The target is the sulfur carrier protein ThiS from Actinomycetota, a small ubiquitin-like protein of thiamine biosynthesis.

Target sequence: MRVTINGSPREVPDGTTVAQAVRILTTATTGVAVALNDEVVTRGSWDTTALGDSDRVEVLTAVQGG

The binder is an antibody Fv with the starting sequence: VH: QVQLVQSGAEVKKPGESLKISCKGSGYDFDFIDIGWVRQKPGKGLEWVGIIFLAFSKTRYSPSFQGLVTFSADKSSSTAYLQWSSLQASDTAIYYCAREADSTNDFDMDVWGQGTTVTVSS VL: QSVLTQPPSASGTPGQRVTISCSGGSSNIGSYGVNWYQQLPATAPKLLIYNNNKRASGVSDRFSGSKSGTSASLAISGLQSVDEADYFCAALGDNGKYTLFGGGTKLTVL

The two are predicted to dock like this:
């Protein structure tokens, strides 16, 4: 199926979860926020939230400064 | 050290407006969410809702939709809970709590001390 | 309203082990992790256990959590008078949109 992740088109297997989509962009385990079609997906629901065809995923990461 | 400090106790009459505050320090306030929890006298905890700071979005429990408003001022690291018209049934302690950013769940790992709101005629 | 069911009270004597149950359904505890909060008298709640069985930072290993199906349990071993508090379970519900709390269990140390 085809989705958009941070504005970039992506082909992903059917049944791909939000958690798997995040791993396309980052290996970070903290400081990551996700919205699916403009609705926030809380960290506790990433593993159980499946993507649908043409879904739009926005992944934000915290900026850590020195 | 990470902490949330809430504004002081309030005594109000029905129909009055109120805005209470929750100031965060010791962490990246602009990225970590703030949840609000109500506790009526002698009762348990009720989730009021959450403000998602990273996306500047809000989500309310269905029981509170239209009854309260969340906001935040990122420049002062402060979240707000607000009523346009208080009722006696709003008498409770209101807690803010931050979401732990290192967990799998909707965790409230740091809590404010609570703000007691008393609404009586 | 609470959809997570806890016994309203529990009791034990110092040194004993006590458990507190939390019952839900497939759309909450069956699908999402369970947290436990301790509320000492006249204080804010404190996170004890997250994601079913993980202890929060600084929490004694006398506290443990578990989940089976749609039920969760908090266990306190080596019970102490300072454990006298209200205990709340919590989990996501409604497709992960909302936080649900249990009704709370008042633990008395005899």
């Amino acid at each position: 199926m085809r989705v958009t992740i941070n504005g970039s088109p992506r082909e992903v297997p059917d049944g791909t979860t939000v958690a798997q989509a995040v791993r396309i962009l980052t290996t970070a385990t903290t400081g990551v926020a996700v919205a699916l079609n403009d609705e926030v997906v809380t960290r506790g629901s990433w593993d159980t939230t499946a993507l649908g065809d043409s879904d739009r995923v926005e992944v934000l990461t915290a900026v850590q400064g020195g | 050290q990470v902490q949330l400090v809430q504004s002081g106790a309030e005594v109000k009459k029905p129909g009055e407006s109120l805005k209470i505050s929750c100031k965060g320090s010791g962490y990246d306030f602009d990225f970590i969410d703030i949840g609000w929890v109500r506790q009526k006298p002698g009762k348990g905890l009720e989730w009021v809702g959450i403000i998602f700071l990273a996306f500047s979005k809000t989500r309310y429990s269905p029981s509170f939709q239209g009854l309260v408003t969340f906001s935040a001022d990122k420049s002062s690291s402060t979240a707000y809970l607000q009523w346009s018209s208080l009722q006696a049934s709003d008498t409770a302690i209101y807690y803010c709590a931050r979401e732990a950013d290192s967990t799998n769940d909707f965790d409230m790992d740091v809590w404010g001390q609570g703000t007691t709101v008393t609404v009586s005629s | 309203q609470s959809v997570l069911t806890q016994p309203p009270s529990a009791s034990g004597t110092p040194g004993q082990r006590v458990t507190i149950s939390c019952s839900g359904g497939s759309s909450n505890i069956g699908s999402y992790g369970v947290n436990w909060y301790q509320q000492l008298p006249a204080t804010a709640p404190k996170l004890l256990i997250y994601n079913n069985n993980k202890r929060a930072s600084g929490v004694s290993d006398r506290f443990s959590g578990s989940k089976s199906g749609t039920s969760a349990s908090l266990a306190i071993s080596g019970l102490q008078s300072v454990d006298e508090a209200d205990y709340f379970c919590a989990a996501l519900g409604d497709n992960g949109k909302y936080t649900l709390f249990g009704g709370g269990t008042k633990l008395t140390v005899l």

The site comprises strand residues V32 to A35, E58, L60 and T61, together with neighboring loops at A28 to G31, D38 to V40, T42 to T48, and A62. Binder residues are marked heavy or light and numbered sequentially along each chain, and unmarked residues belong to the target. All structures are predicted, and the effect of each replacement is judged from a computed assessment of the interface, not from measurement.

The first design is heavy F31K/D101M. Heavy F31, in CDR-H1, covers G31 to A33 and L60 to A62, while heavy D101, in CDR-H3, grazes T29 to G31. The pair scores below the start, which remains the working design. The pose shifts: heavy K31 retains only A62, and heavy M101 meets T42 and forms a backbone hydrogen bond with R43. Lysine probably suits the largely nonpolar patch poorly, although either replacement could be responsible.

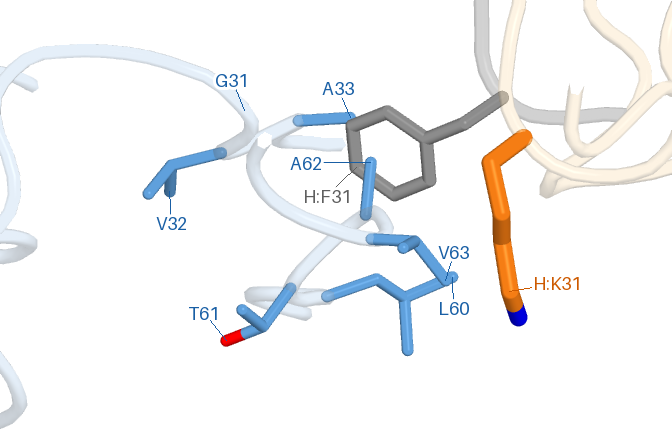
Heavy F31K beside G31 to A33 and L60 to V63, with the old side chain gray, the new one orange and the target residues blue. Here and below, any dashes link polar atoms that lie close in one sampled model; the text counts only contacts that most of the models share.

Heavy A100S/light S31R changes a CDR-H3 alanine without a steady contact and a CDR-L1 serine that just reaches T48. It is predicted to be beneficial and becomes the working design. Light R31 lies against T48 and hydrogen-bonds to its backbone, and heavy S100 brushes R43. Elsewhere, heavy T103 gains contact with V32 and heavy F106 with G44. The reach of arginine is a plausible cause, but its effect is not isolated.

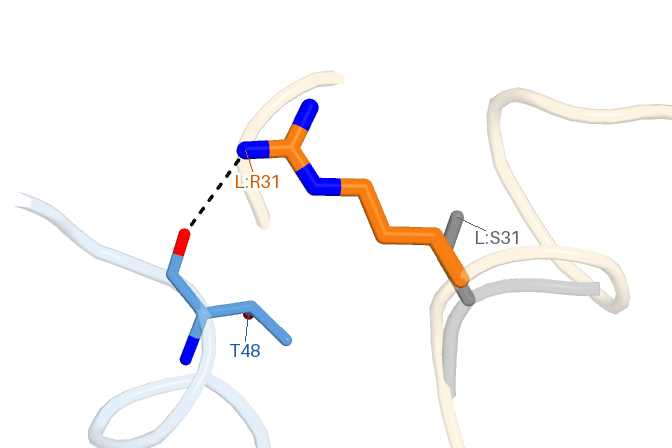
Light S31R beside target T48.

Heavy F106W enlarges the CDR-H3 ring that now rests on G44. This design scores above the working design and is carried forward. Tryptophan contacts the same residue, so no new partner explains the gain. Its broader ring may cover the exposed glycine backbone more fully.

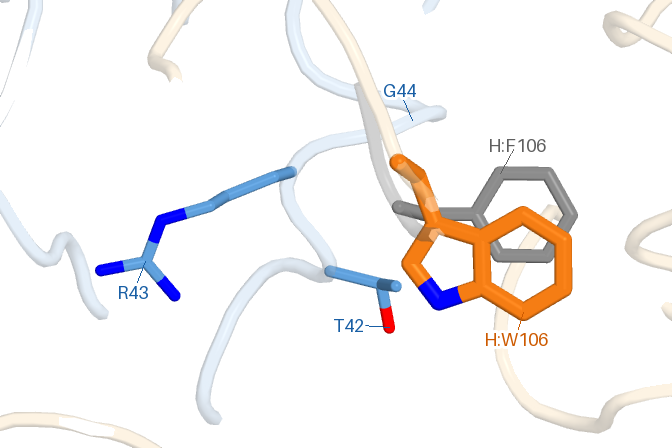
Heavy F106W with target T42, R43 and G44.

Light L92F/G96F alters two CDR-L3 residues, a leucine that contacts T42 and G44 and a glycine whose backbone hydrogen-bonds to T42. The design is predicted to be strongly deleterious and is dropped. The complex can no longer be modelled with confidence, so new contacts cannot be assigned. Two added rings may overcrowd a loop lying close to the target.

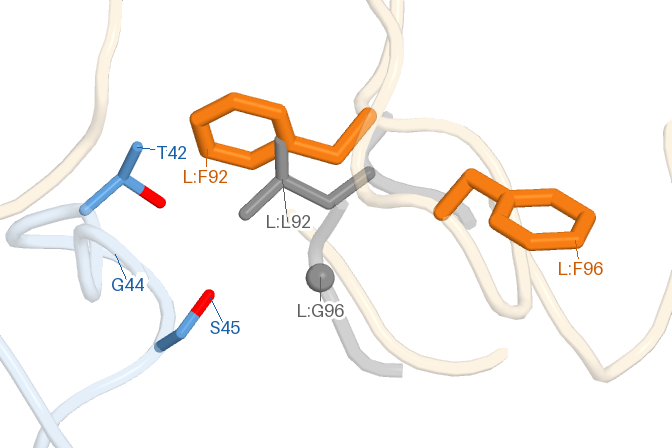
Light L92F/G96F with target T42, G44 and S45.

Heavy F31L substitutes an aliphatic side chain for the ring spanning G31 to A33 and L60 to A62. The result is expected to be a much weaker binder and is set aside. Leucine keeps only A62, and a salt bridge from heavy D101 to R43 is among the losses elsewhere. Hydrophobicity alone appears insufficient, and the patch probably needs the breadth of a flat ring.

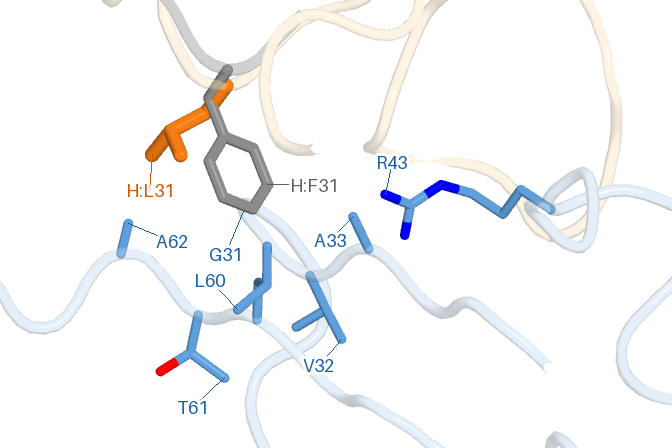
Heavy F31L with target G31 to A33, R43 and L60 to A62.

Heavy R59L/T103N involves two loops. In CDR-H2, heavy R59 hydrogen-bonds to T42 and the V40 backbone. In CDR-H3, heavy T103 bonds to the T29 backbone and contacts T29, V32 and W46. The pair scores far below the working design. Heavy N103 preserves those contacts and adds hydrogen bonds to A28 and R43, whereas heavy L59 has no steady partner and nearby heavy K57 loses D38 and V40. This points to removal of the arginine as the likelier cause.

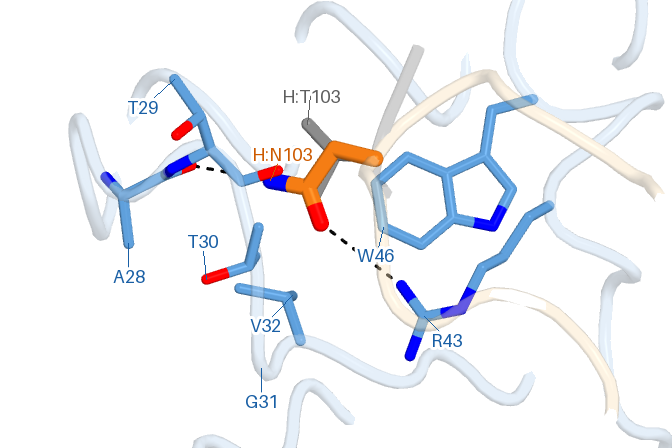
Heavy T103N with target A28 to V32, R43 and W46.

Heavy T103S/light Y32H trims the threonine lying against T29, V32 and W46 and changes the CDR-L1 ring on S45. It is predicted to be deleterious and is not kept. Light H32 still meets S45, but heavy S103 only skims T29 and R43, and heavy W106 loses G44. The threonine methyl group may help seat CDR-H3, though the histidine could also contribute to the decline.

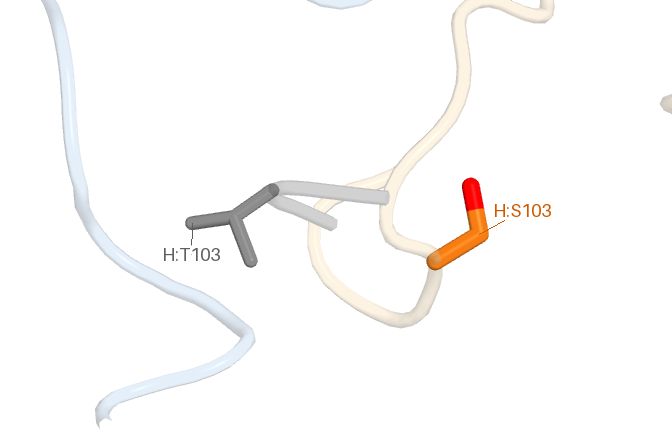
Heavy T103S, with the old binder laid onto the new pose and no target residue close enough to be drawn.

Heavy F52W enlarges a CDR-H2 ring in contact with V40. It scores far below the working design. Tryptophan still touches V40, and the only loss is a hydrogen bond from heavy K57 to the D38 backbone. The contacts hardly account for so large a penalty, which may reflect a lack of room for the indole.

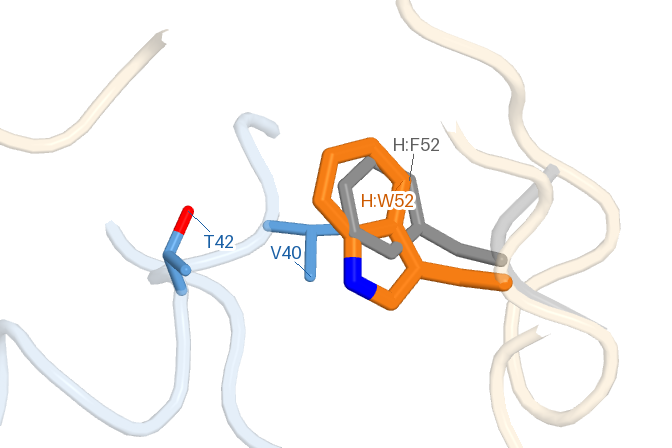
Heavy F52W with target V40 and T42.

Heavy S102Q/D105R replaces two CDR-H3 residues with marginal contacts, the serine near T29, T30 and R43 and the aspartate near R43. It is expected to be a stronger binder and becomes the working design. Heavy Q102 settles against T30, while heavy R105 remains peripheral. Heavy D101 exchanges its R43 salt bridge for a backbone hydrogen bond, heavy R59 loses T42, and heavy T103 loses V32. Better coverage of T30 may outweigh these losses, but neither replacement is tested alone.

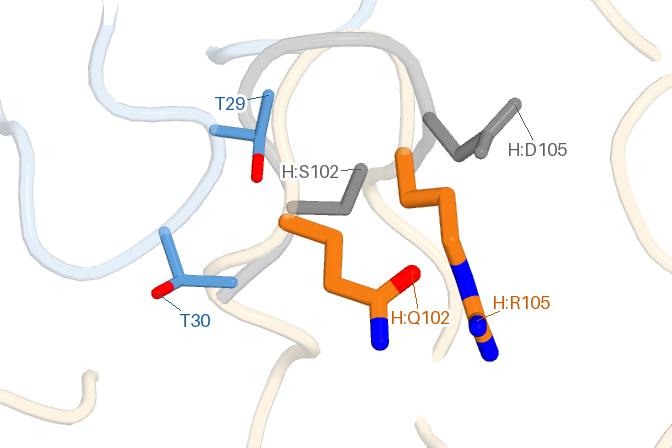
Heavy S102Q/D105R with target T29 and T30.

Heavy F31L/light Y32L removes the ring over G31 to A33 and L60 to A62, along with the ring on S45. It is predicted to be strongly deleterious and is discarded. No reliable binding arrangement emerges. The outcome agrees with that of heavy F31L alone and says little about light L32.

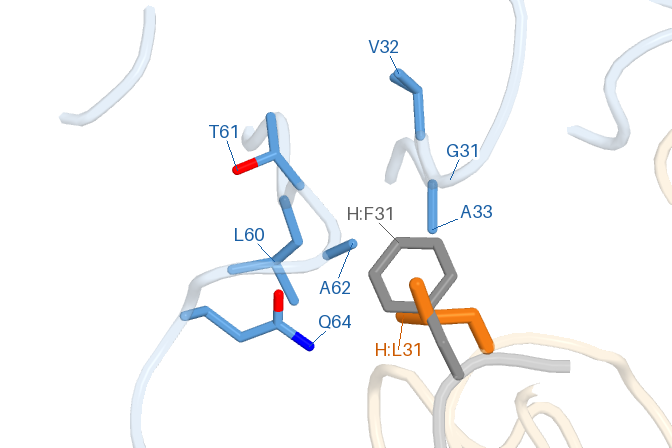
Heavy F31L with target G31 to A33, L60 to A62 and Q64.

Heavy E99R/light R31N reverses a CDR-H3 charge at the fringe of T42 and R43 and shortens the side chain lying on T48. The pair scores below the working design. Heavy R99 stays marginal, light N31 only grazes T48, and heavy Q102 loses T30, although salt bridges form elsewhere with E39 and R43. Reduced contact with T48 and repulsion near R43 are both possible causes.

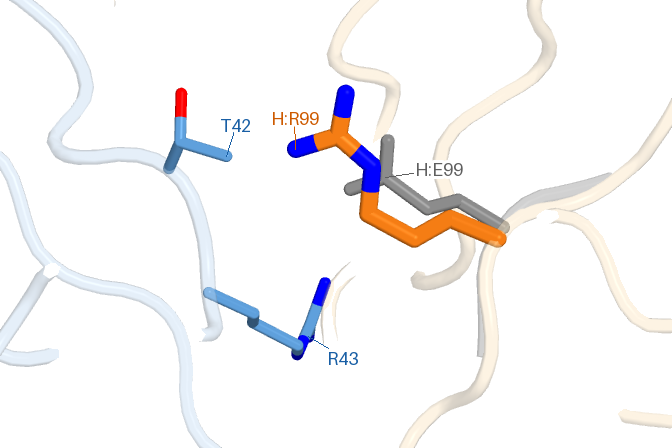
Heavy E99R with target T42 and R43.

Heavy F55Y adds a hydroxyl to the CDR-H2 ring seated among A33, V34, A35, V40, E58 and L60. The replacement is predicted to be neutral, and phenylalanine is retained. Tyrosine keeps these contacts and hydrogen-bonds to the backbone of A33 to A35 and E58. The new bonds may merely repay the cost of taking the hydroxyl out of water.

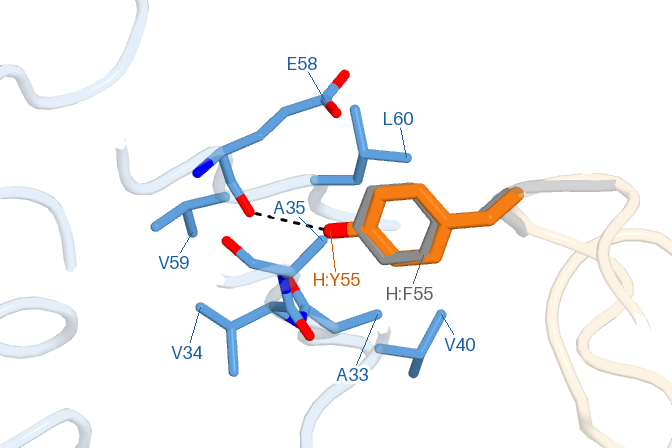
Heavy F55Y with target A33 to A35, V40 and E58 to L60.

Heavy F55Y/light Y32F makes the same change against the strands and removes the hydroxyl from the ring on S45. It scores about level with the working design, which stays in place. Heavy Y55 repeats its backbone bonds, light F32 keeps S45, and heavy R59 gains a salt bridge with E39. The light Y32 hydroxyl thus appears dispensable.

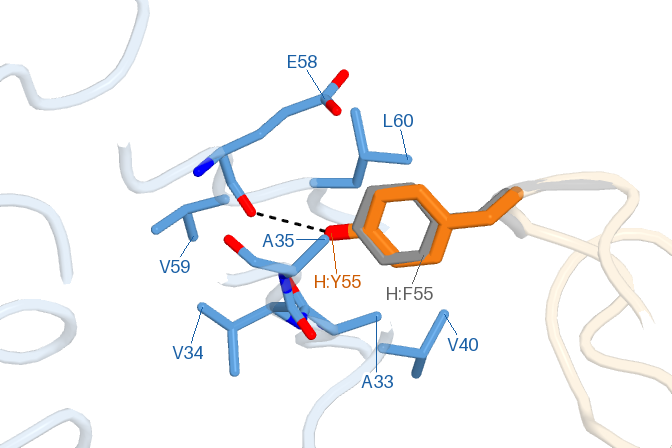
Heavy F55Y in the design containing light Y32F, with target A33 to A35, V40 and E58 to L60.

Heavy A54F/light Y32R replaces a CDR-H2 alanine that just reaches A33 and L60, as well as the ring on S45. It is expected to be a weaker binder and is not adopted. Heavy F54 contacts G31, A33, T61 and A62, while heavy F31 loses G31 to A33, suggesting that the two rings compete for one patch. Light R32 trades S45 for a hydrogen bond to T48, which may also matter.

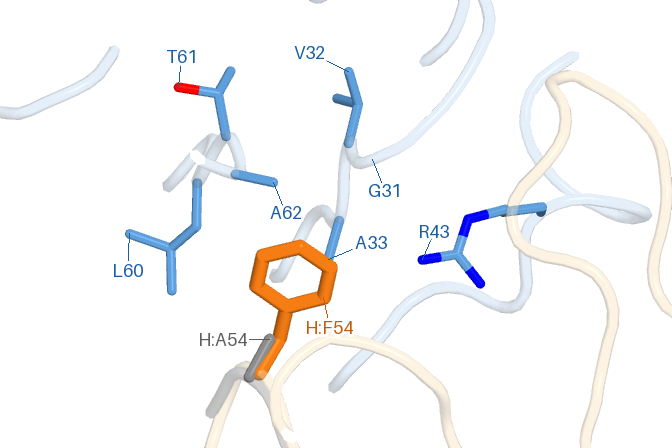
Heavy A54F with target G31 to A33, R43 and L60 to A62.

Heavy R59W exchanges the arginine bonded to the V40 backbone for an aromatic residue. It scores far below the working design. Tryptophan lies against E39, V40 and T42 without that hydrogen bond, and light L92 loses T42. Together with the earlier leucine variant, this suggests that nonpolar contact cannot stand in for a flexible, positively charged donor beside acidic E39.

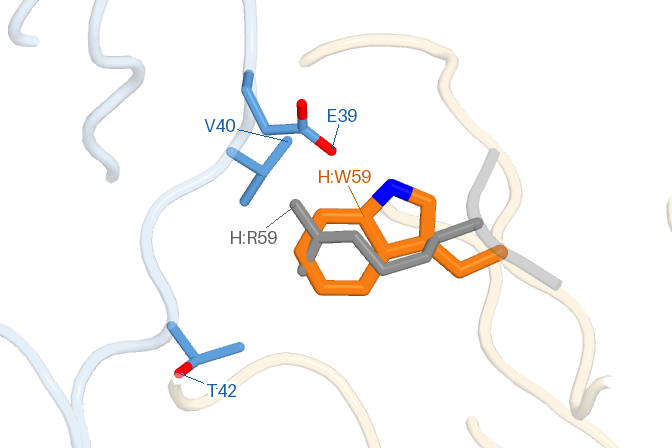
Heavy R59W with target E39, V40 and T42.

Heavy D28N/F55Y removes a CDR-H1 charge at the edge of A62 and again adds a hydroxyl to the ring against the strands and V40. It is predicted to be neutral and is not carried forward. Heavy N28 remains peripheral and heavy Y55 makes the same backbone bonds, so the charge at heavy position 28 seems unimportant.

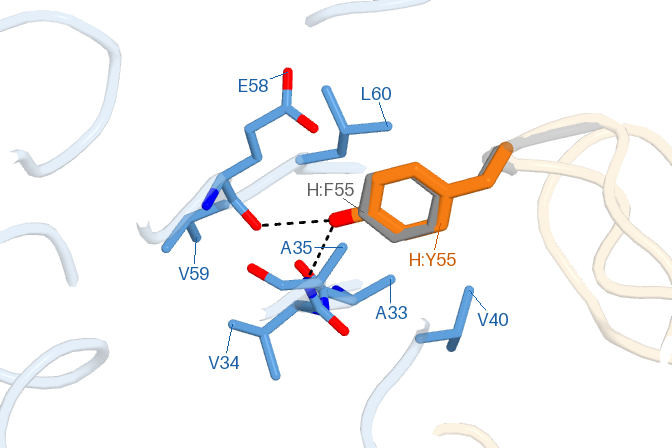
Heavy F55Y in the design containing heavy D28N, with target A33 to A35, V40 and E58 to L60.

The best design overall combines heavy A100S/S102Q/D105R/F106W with light S31R. It scores far above the start, and its interface is predicted with confidence.

Final sequence: VH: QVQLVQSGAEVKKPGESLKISCKGSGYDFDFIDIGWVRQKPGKGLEWVGIIFLAFSKTRYSPSFQGLVTFSADKSSSTAYLQWSSLQASDTAIYYCARESDQTNRWDMDVWGQGTTVTVSS VL: QSVLTQPPSASGTPGQRVTISCSGGSSNIGRYGVNWYQQLPATAPKLLIYNNNKRASGVSDRFSGSKSGTSASLAISGLQSVDEADYFCAALGDNGKYTLFGGGTKLTVL

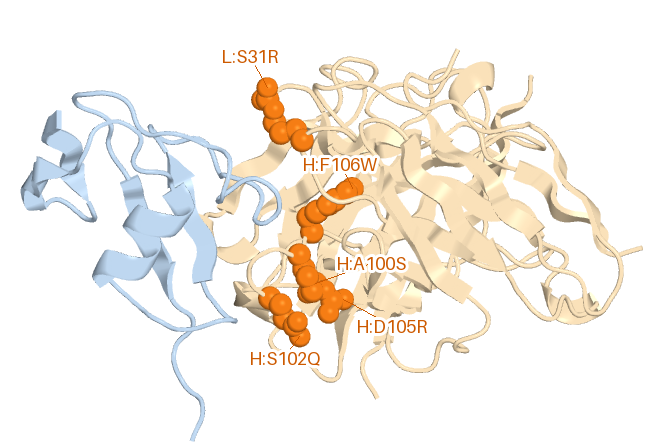
The whole final complex, with the target pale blue, the binder pale orange and the side chains that differ from the start as orange spheres.

The predictions favor a binder that covers the nonpolar strands and V40 with aromatic rings of moderate size: phenylalanine at heavy 31 and heavy 52, and phenylalanine or tyrosine at heavy 55. They also favor arginine at heavy 59 to bond with the V40 backbone and tryptophan at heavy 106 over G44. With less certainty, because the evidence comes from paired replacements, they support threonine at heavy 103 against T29, glutamine at heavy 102 against T30, arginine at light 31 against T48, and tyrosine or phenylalanine at light 32 against S45. Modelled salt bridges from heavy D33 to R43 and light K97 to E39 complement the target's charges, though neither position is varied. The predictions argue against a non-aromatic residue at heavy 31, tryptophan at heavy 52, a hydrophobic residue at heavy 59 and, more tentatively, added bulk at heavy 54 or at light 92 and light 96.